The target is an NlpC/P60 family protein from Selenomonadales, or possibly one domain of it. Its binding site combines a mostly loop-like stretch near the N-terminus with strands and a loop from much later in the chain.

Target sequence: MPAISDLVGKPFLDDAMGPDSYCCWGLAVEVFRRFGVCLPDYRAACASVASGIAEKGGEWVRCGGEMPVPALMLFTTAGICDHVGVYLGSEKFIHAHEMGGVTVVPTNHIFWKKRIEGYYRPGWLP

The binder was a 121-residue nanobody, numbered here sequentially along its chain rather than by an antibody scheme.

Starting nanobody: QVQLQESGGGLVQPGGSLRLSCAASGRLINIASMSWFRQAPGKEREFVATARVLDGSTFYADSVQGRFTVSRDNAKNTVYLQMNSLKPEDTAVYYCAIIELDDDLISEIYWGQGTQVTVSS

Predicted complex (target, then binder):
């Protein structure tokens, strides 16, 4: 796994793509880049990216078995898919969120566990 | 158990200054960042400033850039917010937050209970 601990504690700001601050999508892009994967340049808010992937799939493939590393994680609020994070393996994920900035969280966290919509991998890669 | 205690809030006239402090009781070992947030009545909590421990960098919300300065005293596990040129829109409850990494590199977020800042003539 590439180094990611230097991202922890960076603040959340809307539309931020790093290096000093991140929105949820901006952080996902940076983490995937560290794993050697370039994600598409979506020109939409984090919530629109999340809902678009969940509703349409597009180029993303929903994972059903053993989870790859990295995987994109989608999260819901009150049934609406509006947030993303990145699965790092070993039952933990990294994300940027308004209530703490960039943090690493266990997948069984009492608040986040109930909000996981699913795990996705890039479908445009061979 | 780690507990955070903010102090230094109060009532101040527009253009005035306040210095907030946040001290951690208990020993924090692997601190990633120390930050300030605020929540005005009827609004969501918003980011104000952060001091990163690893690289010593600071970052500020646009609304406070140039007026507020975040700093820390690592020996005391204390973070400060110097607030200058205060405006009525700075009126809020101010919270400190400390992010610590545990032995498994999982983040722990500690929040203070908040201190009221009121900017009013």
């Amino acid at each position: 796994m590439p180094a990611i601990s230097d991202l922890v504690g960076k603040p959340f700001l809307d539309d931020a793509m790093g290096p000093d601050s991140y929105c949820c999508w901006g952080l996902a892009v940076e983490v995937f880049r560290r794993f050697g994967v370039c994600l598409p340049d979506y020109r939409a808010a984090c919530a629109s990216v999340a809902s678009g992937i969940a509703e349409k799939g597009g180029e993303w493939v929903r994972c059903g078995g053993e989870m790859p590393v990295p995987a994109l994680m989608l999260f819901t609020t009150a049934g609406i898919c509006d947030h993303v994070g990145v699965y790092l393996g070993s039952e933990k994920f990294i994300h940027a969120h308004e209530m703490g900035g960039v943090t690493v969280v266990p997948t069984n966290h009492i608040f986040w566990k109930k909000r996981i919509e699913g795990y996705y991998r890039p479908g445009w890669l061979p | 158990q780690v507990q955070l205690q903010e102090s230094g809030g109060g009532l101040v006239q527009p253009g005035g200054s306040l210095r907030l402090s946040c001290a951690a009781s208990g020993r924090l070992i692997n601190i990633a960042s120390m930050s300030w947030f605020r929540q005005a009545p009827g609004k969501e909590r918003e980011f104000v400033a952060t001091a990163r421990v690893l690289d010593g960098s600071t970052f500020y919300a646009d609304s406070v850039q140039g007026r507020f300065t975040v700093s820390r005293d690592n020996a005391k596990n204390t973070v400060y917010l110097q607030m200058n040129s205060l405006k009525p829109e700075d009126t809020a409850v101010y919270y400190c937050a400390i992010i610590e990494l545990d032995d498994d590199l999982i983040s722990e977020i500690y929040w203070g209970q908040g201190t009221q800042v009121t900017v009013s003539s």

In the starting model, CDR1 and CDR2 lay against the target's early stretch around V8, G9, K10 and P11, while CDR3 ran along the target strand containing T103 and V104. All structures and outcomes here come from computation, and none was measured in the lab. Each variant was built on the best design so far, the current lead, and compared with it.

A32G, in CDR1, underperformed in silico. The alanine had rested against target V8, whereas glycine kept no steady contact, and binder F59 also lost touch with target L13 and S21. Despite small gains elsewhere, removing a methyl group from beside a hydrophobic valine probably cost useful packing. The starting design remained the current lead.

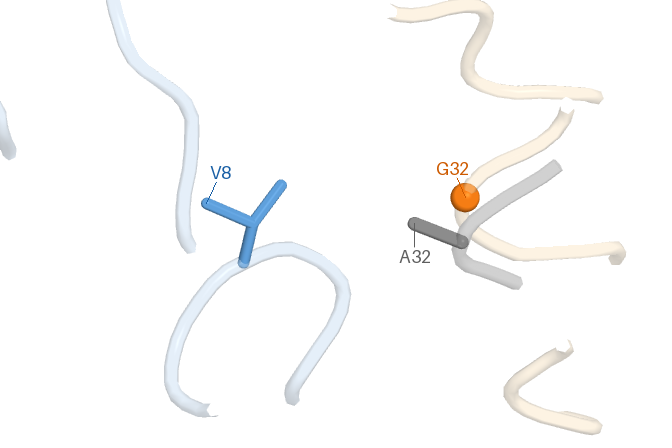
A32G beside target V8, with the old side chain in gray, the new one in orange and target residues in blue. Dashes in these pictures mark polar contacts in a single prediction; the discussion ignores those that don't recur across predictions.

With F59T, in CDR2, the modelled interaction got stronger. Phenylalanine had spread across target P11, L13, D20 and S21. Threonine touched only P11, and the binder's framework residue F47 picked up L13. The smaller side chain may have let this face settle more comfortably, even with fewer contacts of its own. This variant became the current lead.

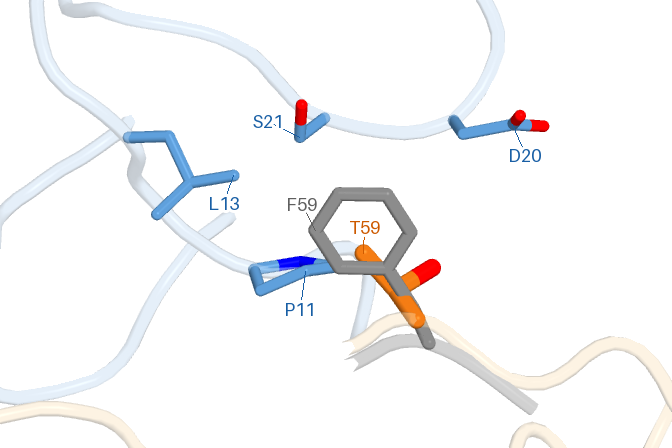
F59T with target P11, L13, D20 and S21.

T50I, also in CDR2, was expected to hurt badly. The threonine had packed against target P11, but with isoleucine the complex could no longer be placed with confidence. Extra bulk or the missing hydroxyl could have been responsible, and the change was dropped.

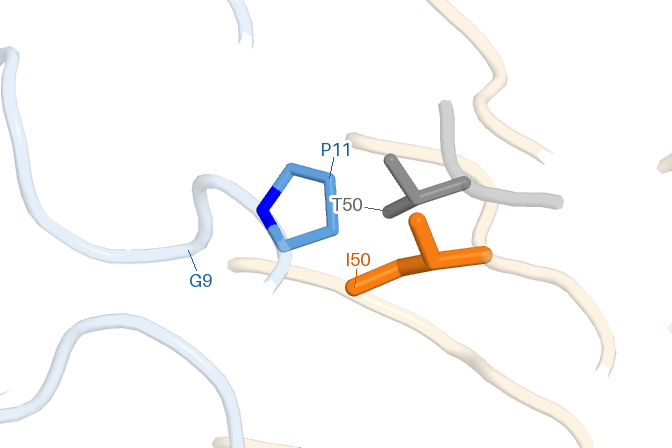
T50I near target G9 and P11.

S107I, in CDR3, made the modelled interaction much weaker and was discarded. Serine had leaned on target T103 and formed two hydrogen bonds to the backbone of target V104, one through its own backbone and one through its side chain. The variant had no reliable binding pose. Isoleucine lacks the hydroxyl, and its bulk may also have pushed the two backbones apart.

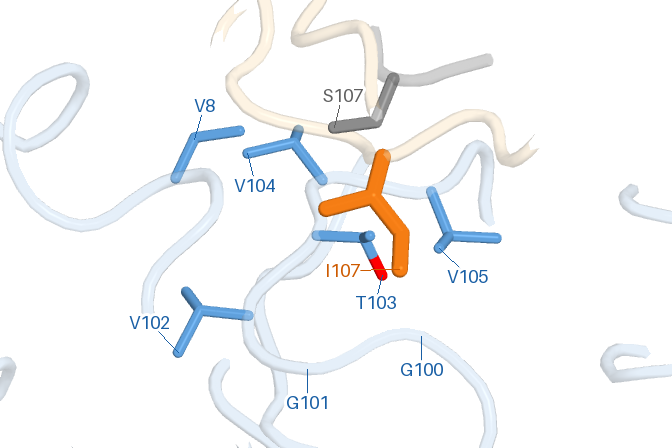
S107I laid onto the earlier design's pose, with target V8 and G100 through V105.

T59H fell far behind the current lead in silico. Histidine still touched target P11, as threonine had, while binder A32 lost its contact with target V8. That hardly explains so large a drop, although a ring may have fitted poorly here, as phenylalanine seemed to. Threonine stayed.

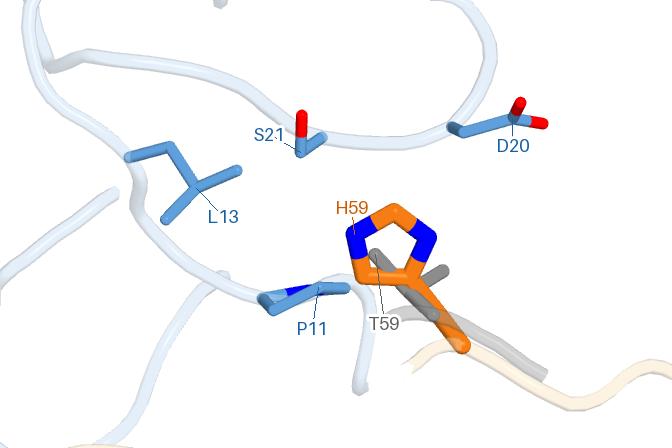
T59H with target P11, L13, D20 and S21.

R52I, in CDR2, outperformed the current lead in silico and replaced it. Arginine had hydrogen-bonded to the backbone of target D6 and V8 and packed against G9 and K10. Isoleucine kept only K10, and binder W111 lost target M99. The gain may have come from removing a positive charge beside the lysine, whose long hydrocarbon stem suits a nonpolar partner.

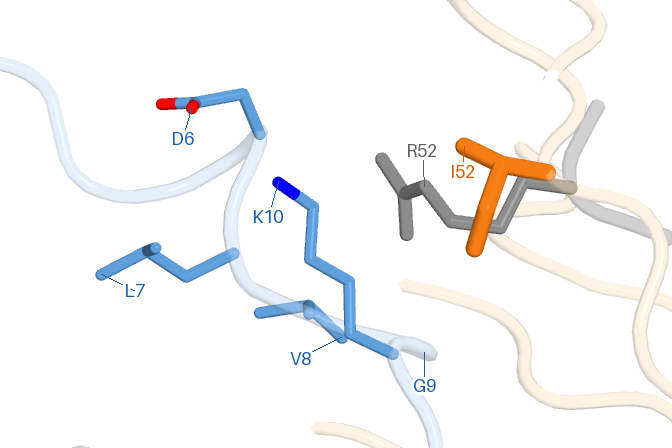
R52I with target D6 through K10.

S107F was predicted to hurt severely and was not kept. The serine's contact with target T103 and its hydrogen bonds to target V104 gave way to an uncertain pose. Like isoleucine, phenylalanine is larger and has no hydroxyl, which suggested that this strand needed a small, polar neighbour.

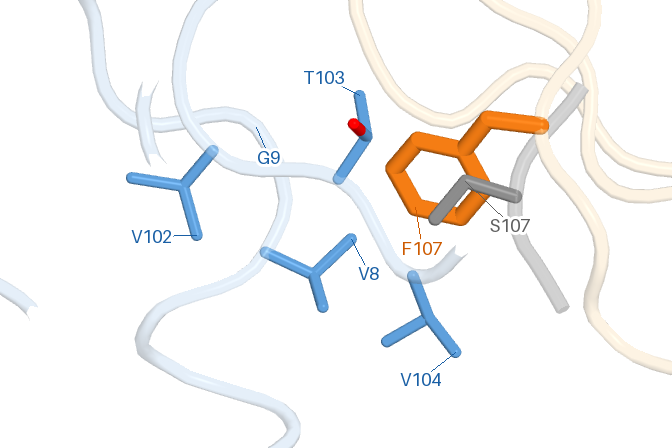
S107F near target V8, G9 and V102 through V104.

For S33L, in CDR1, the modelled interaction weakened sharply, and the current lead stood. By this stage the serine both touched target G9 and hydrogen-bonded to its backbone. Leucine left the complex without a dependable pose, plausibly because it put a nonpolar group against backbone that needed a polar partner.

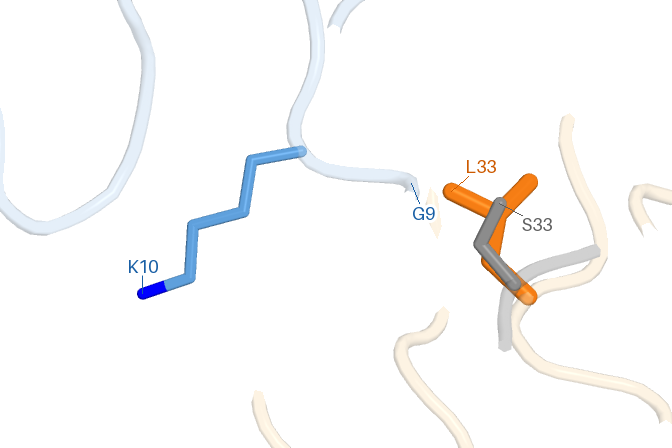
S33L beside target G9 and K10.

I99V, in CDR3, made no appreciable difference in silico. Both side chains packed against target G9, so that contact apparently did not need isoleucine's extra carbon. Binder W111 regained target M99 without evident benefit, and isoleucine was retained.

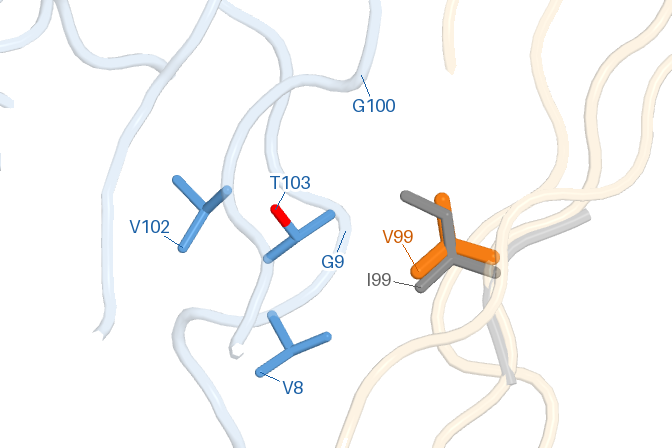
I99V with target V8, G9, G100, V102 and T103.

S33N performed about as well as the current lead in silico. Asparagine preserved both the packing on target G9 and the hydrogen bond to its backbone, as a neutral side chain with a donor group can. Binder I99 also reached target T103, and binder L105 reached target I4 and S5, but with no net gain serine stayed.

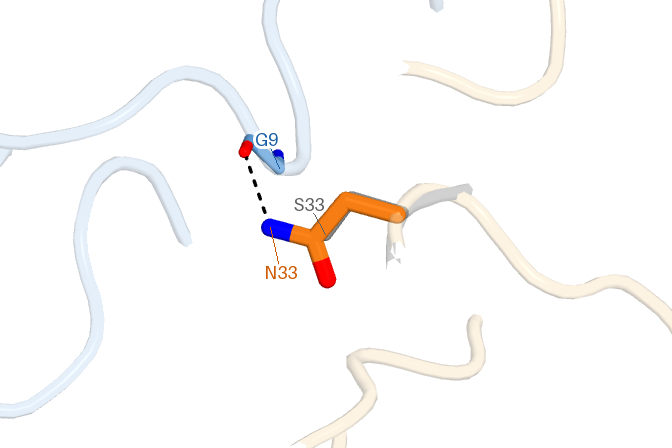
S33N beside target G9.

S33D underperformed by a wide margin in silico and was set aside. Where serine had bonded to target G9, aspartate gave no trustworthy pose. It is nearly the same shape as the tolerated asparagine, so the likely problem was its negative charge or its inability to donate a side-chain hydrogen bond.

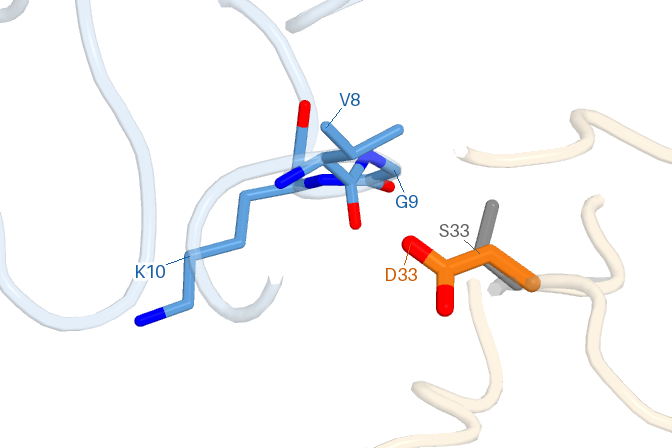
S33D laid onto the earlier design's pose, with target V8, G9 and K10.

A32M+L101M, in CDR1 and CDR3, was expected to help, and the pair entered the current lead. Both old residues had touched target V8. Both methionines still did, and binder M101 also reached target S5. Elsewhere, binder I99 gained target T103 and binder L105 gained target I4 and S5, while binder L54 lost target D6. Flexible, nonpolar methionines may have fitted more closely around the valine, but neither change was tested alone, so neither can take the credit.

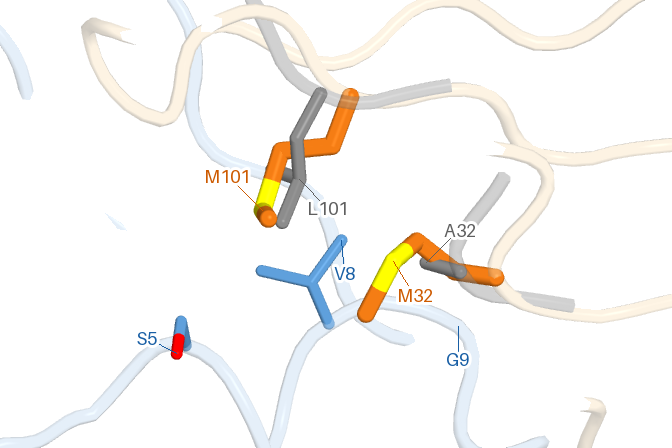
A32M+L101M with target S5, V8 and G9.

T59W left the modelled interaction far weaker. Tryptophan kept threonine's contact with target P11 and added target D20, yet that extra reach did not pay. Three different rings had now fared worse than threonine here, pointing to a preference for a compact side chain, and threonine remained.

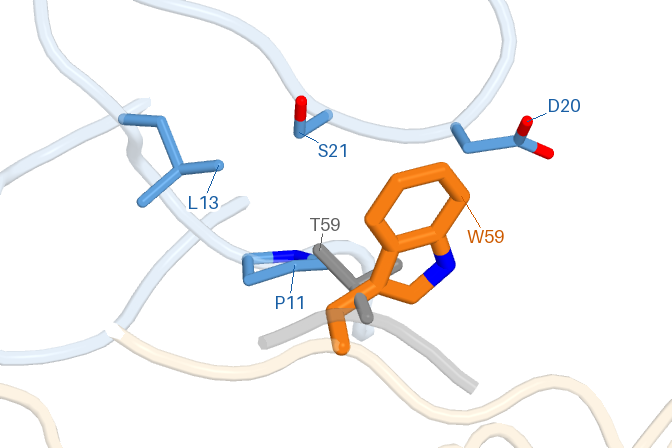
T59W with target P11, L13, D20 and S21.

D104T, in CDR3, was essentially neutral in silico and was not carried forward. Either residue hydrogen-bonded to target K92 through the binder's backbone. That probably explained why the side chain, even with a negative charge near a lysine, mattered little.

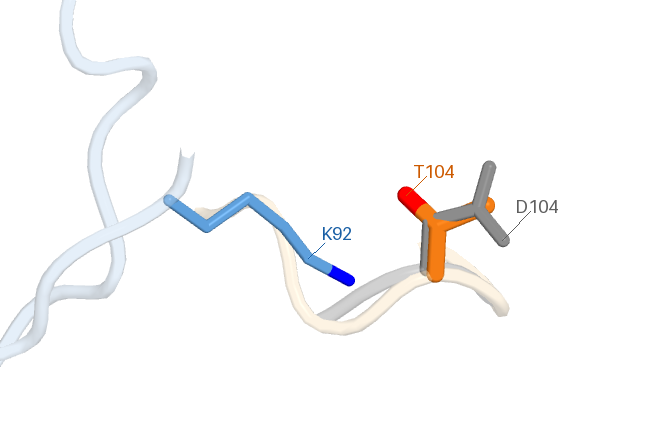
D104T beside target K92.

With I52F, the modelled interaction held about level. Phenylalanine kept isoleucine's contact with target K10 and added target G9, and binder L54 returned to target D6. The position seemed to accept either uncharged, hydrophobic residue, and the current lead kept isoleucine.

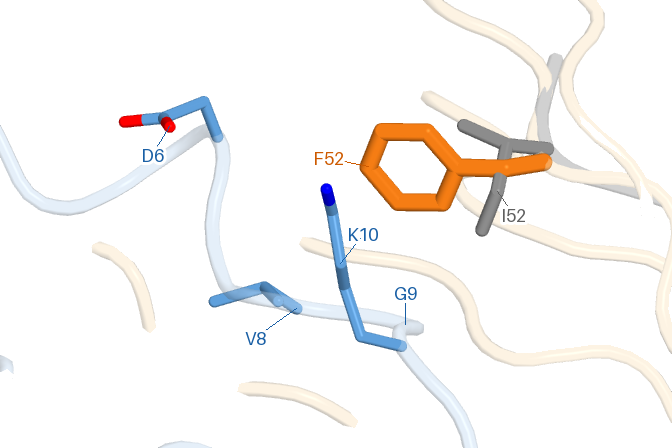
I52F with target D6, V8, G9 and K10.

S33T underperformed in silico and was left out. Threonine made the same hydrogen bond and packing contact with target G9 as serine, so the contacts did not explain the loss. Because the larger asparagine was tolerated, branching close to the backbone was a likelier cause than size alone.

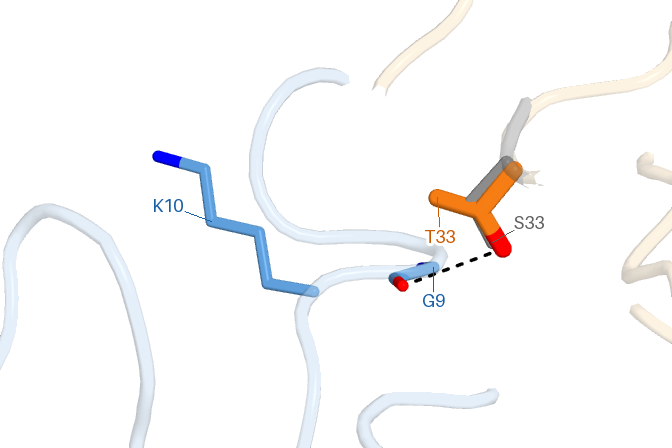
S33T beside target G9 and K10.

The best design overall carried A32M+R52I+F59T+L101M. It far outperformed the starting nanobody in silico, and its interface was predicted with confidence.

Final nanobody: QVQLQESGGGLVQPGGSLRLSCAASGRLINIMSMSWFRQAPGKEREFVATAIVLDGSTTYADSVQGRFTVSRDNAKNTVYLQMNSLKPEDTAVYYCAIIEMDDDLISEIYWGQGTQVTVSS

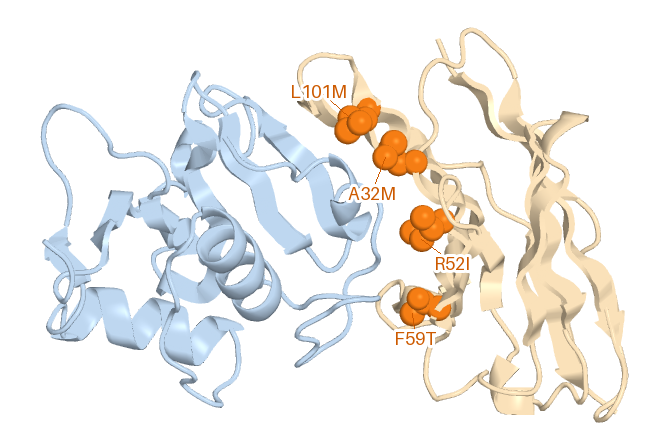
The whole final complex, with the target in pale blue, the binder in pale orange and side chains that differ from the start as orange spheres.

Against this target, the predictions favor two small polar anchors surrounded by well-fitted packing. Binder S33 bonded to the backbone of target G9, and binder S107 to that of target V104. Position 33 did best with an uncharged hydrogen-bond donor, serine or asparagine. Threonine was worse there and leucine and aspartate far worse, as were bulky hydrophobic residues at 107.

Around those anchors, the models favor nonpolar cover for target V8, supplied by the methionine pair at binder positions 32 and 101, and isoleucine or phenylalanine at binder position 52 beside target K10. Target P11 was best served by threonines at binder positions 50 and 59, next to binder F47. Binder positions 99 and 104 each tolerated the one alternative tried. The choices predicted to be worth avoiding are glycine at 32, isoleucine at 50, arginine at 52 and rings at 59, even where they offer more contact with the target.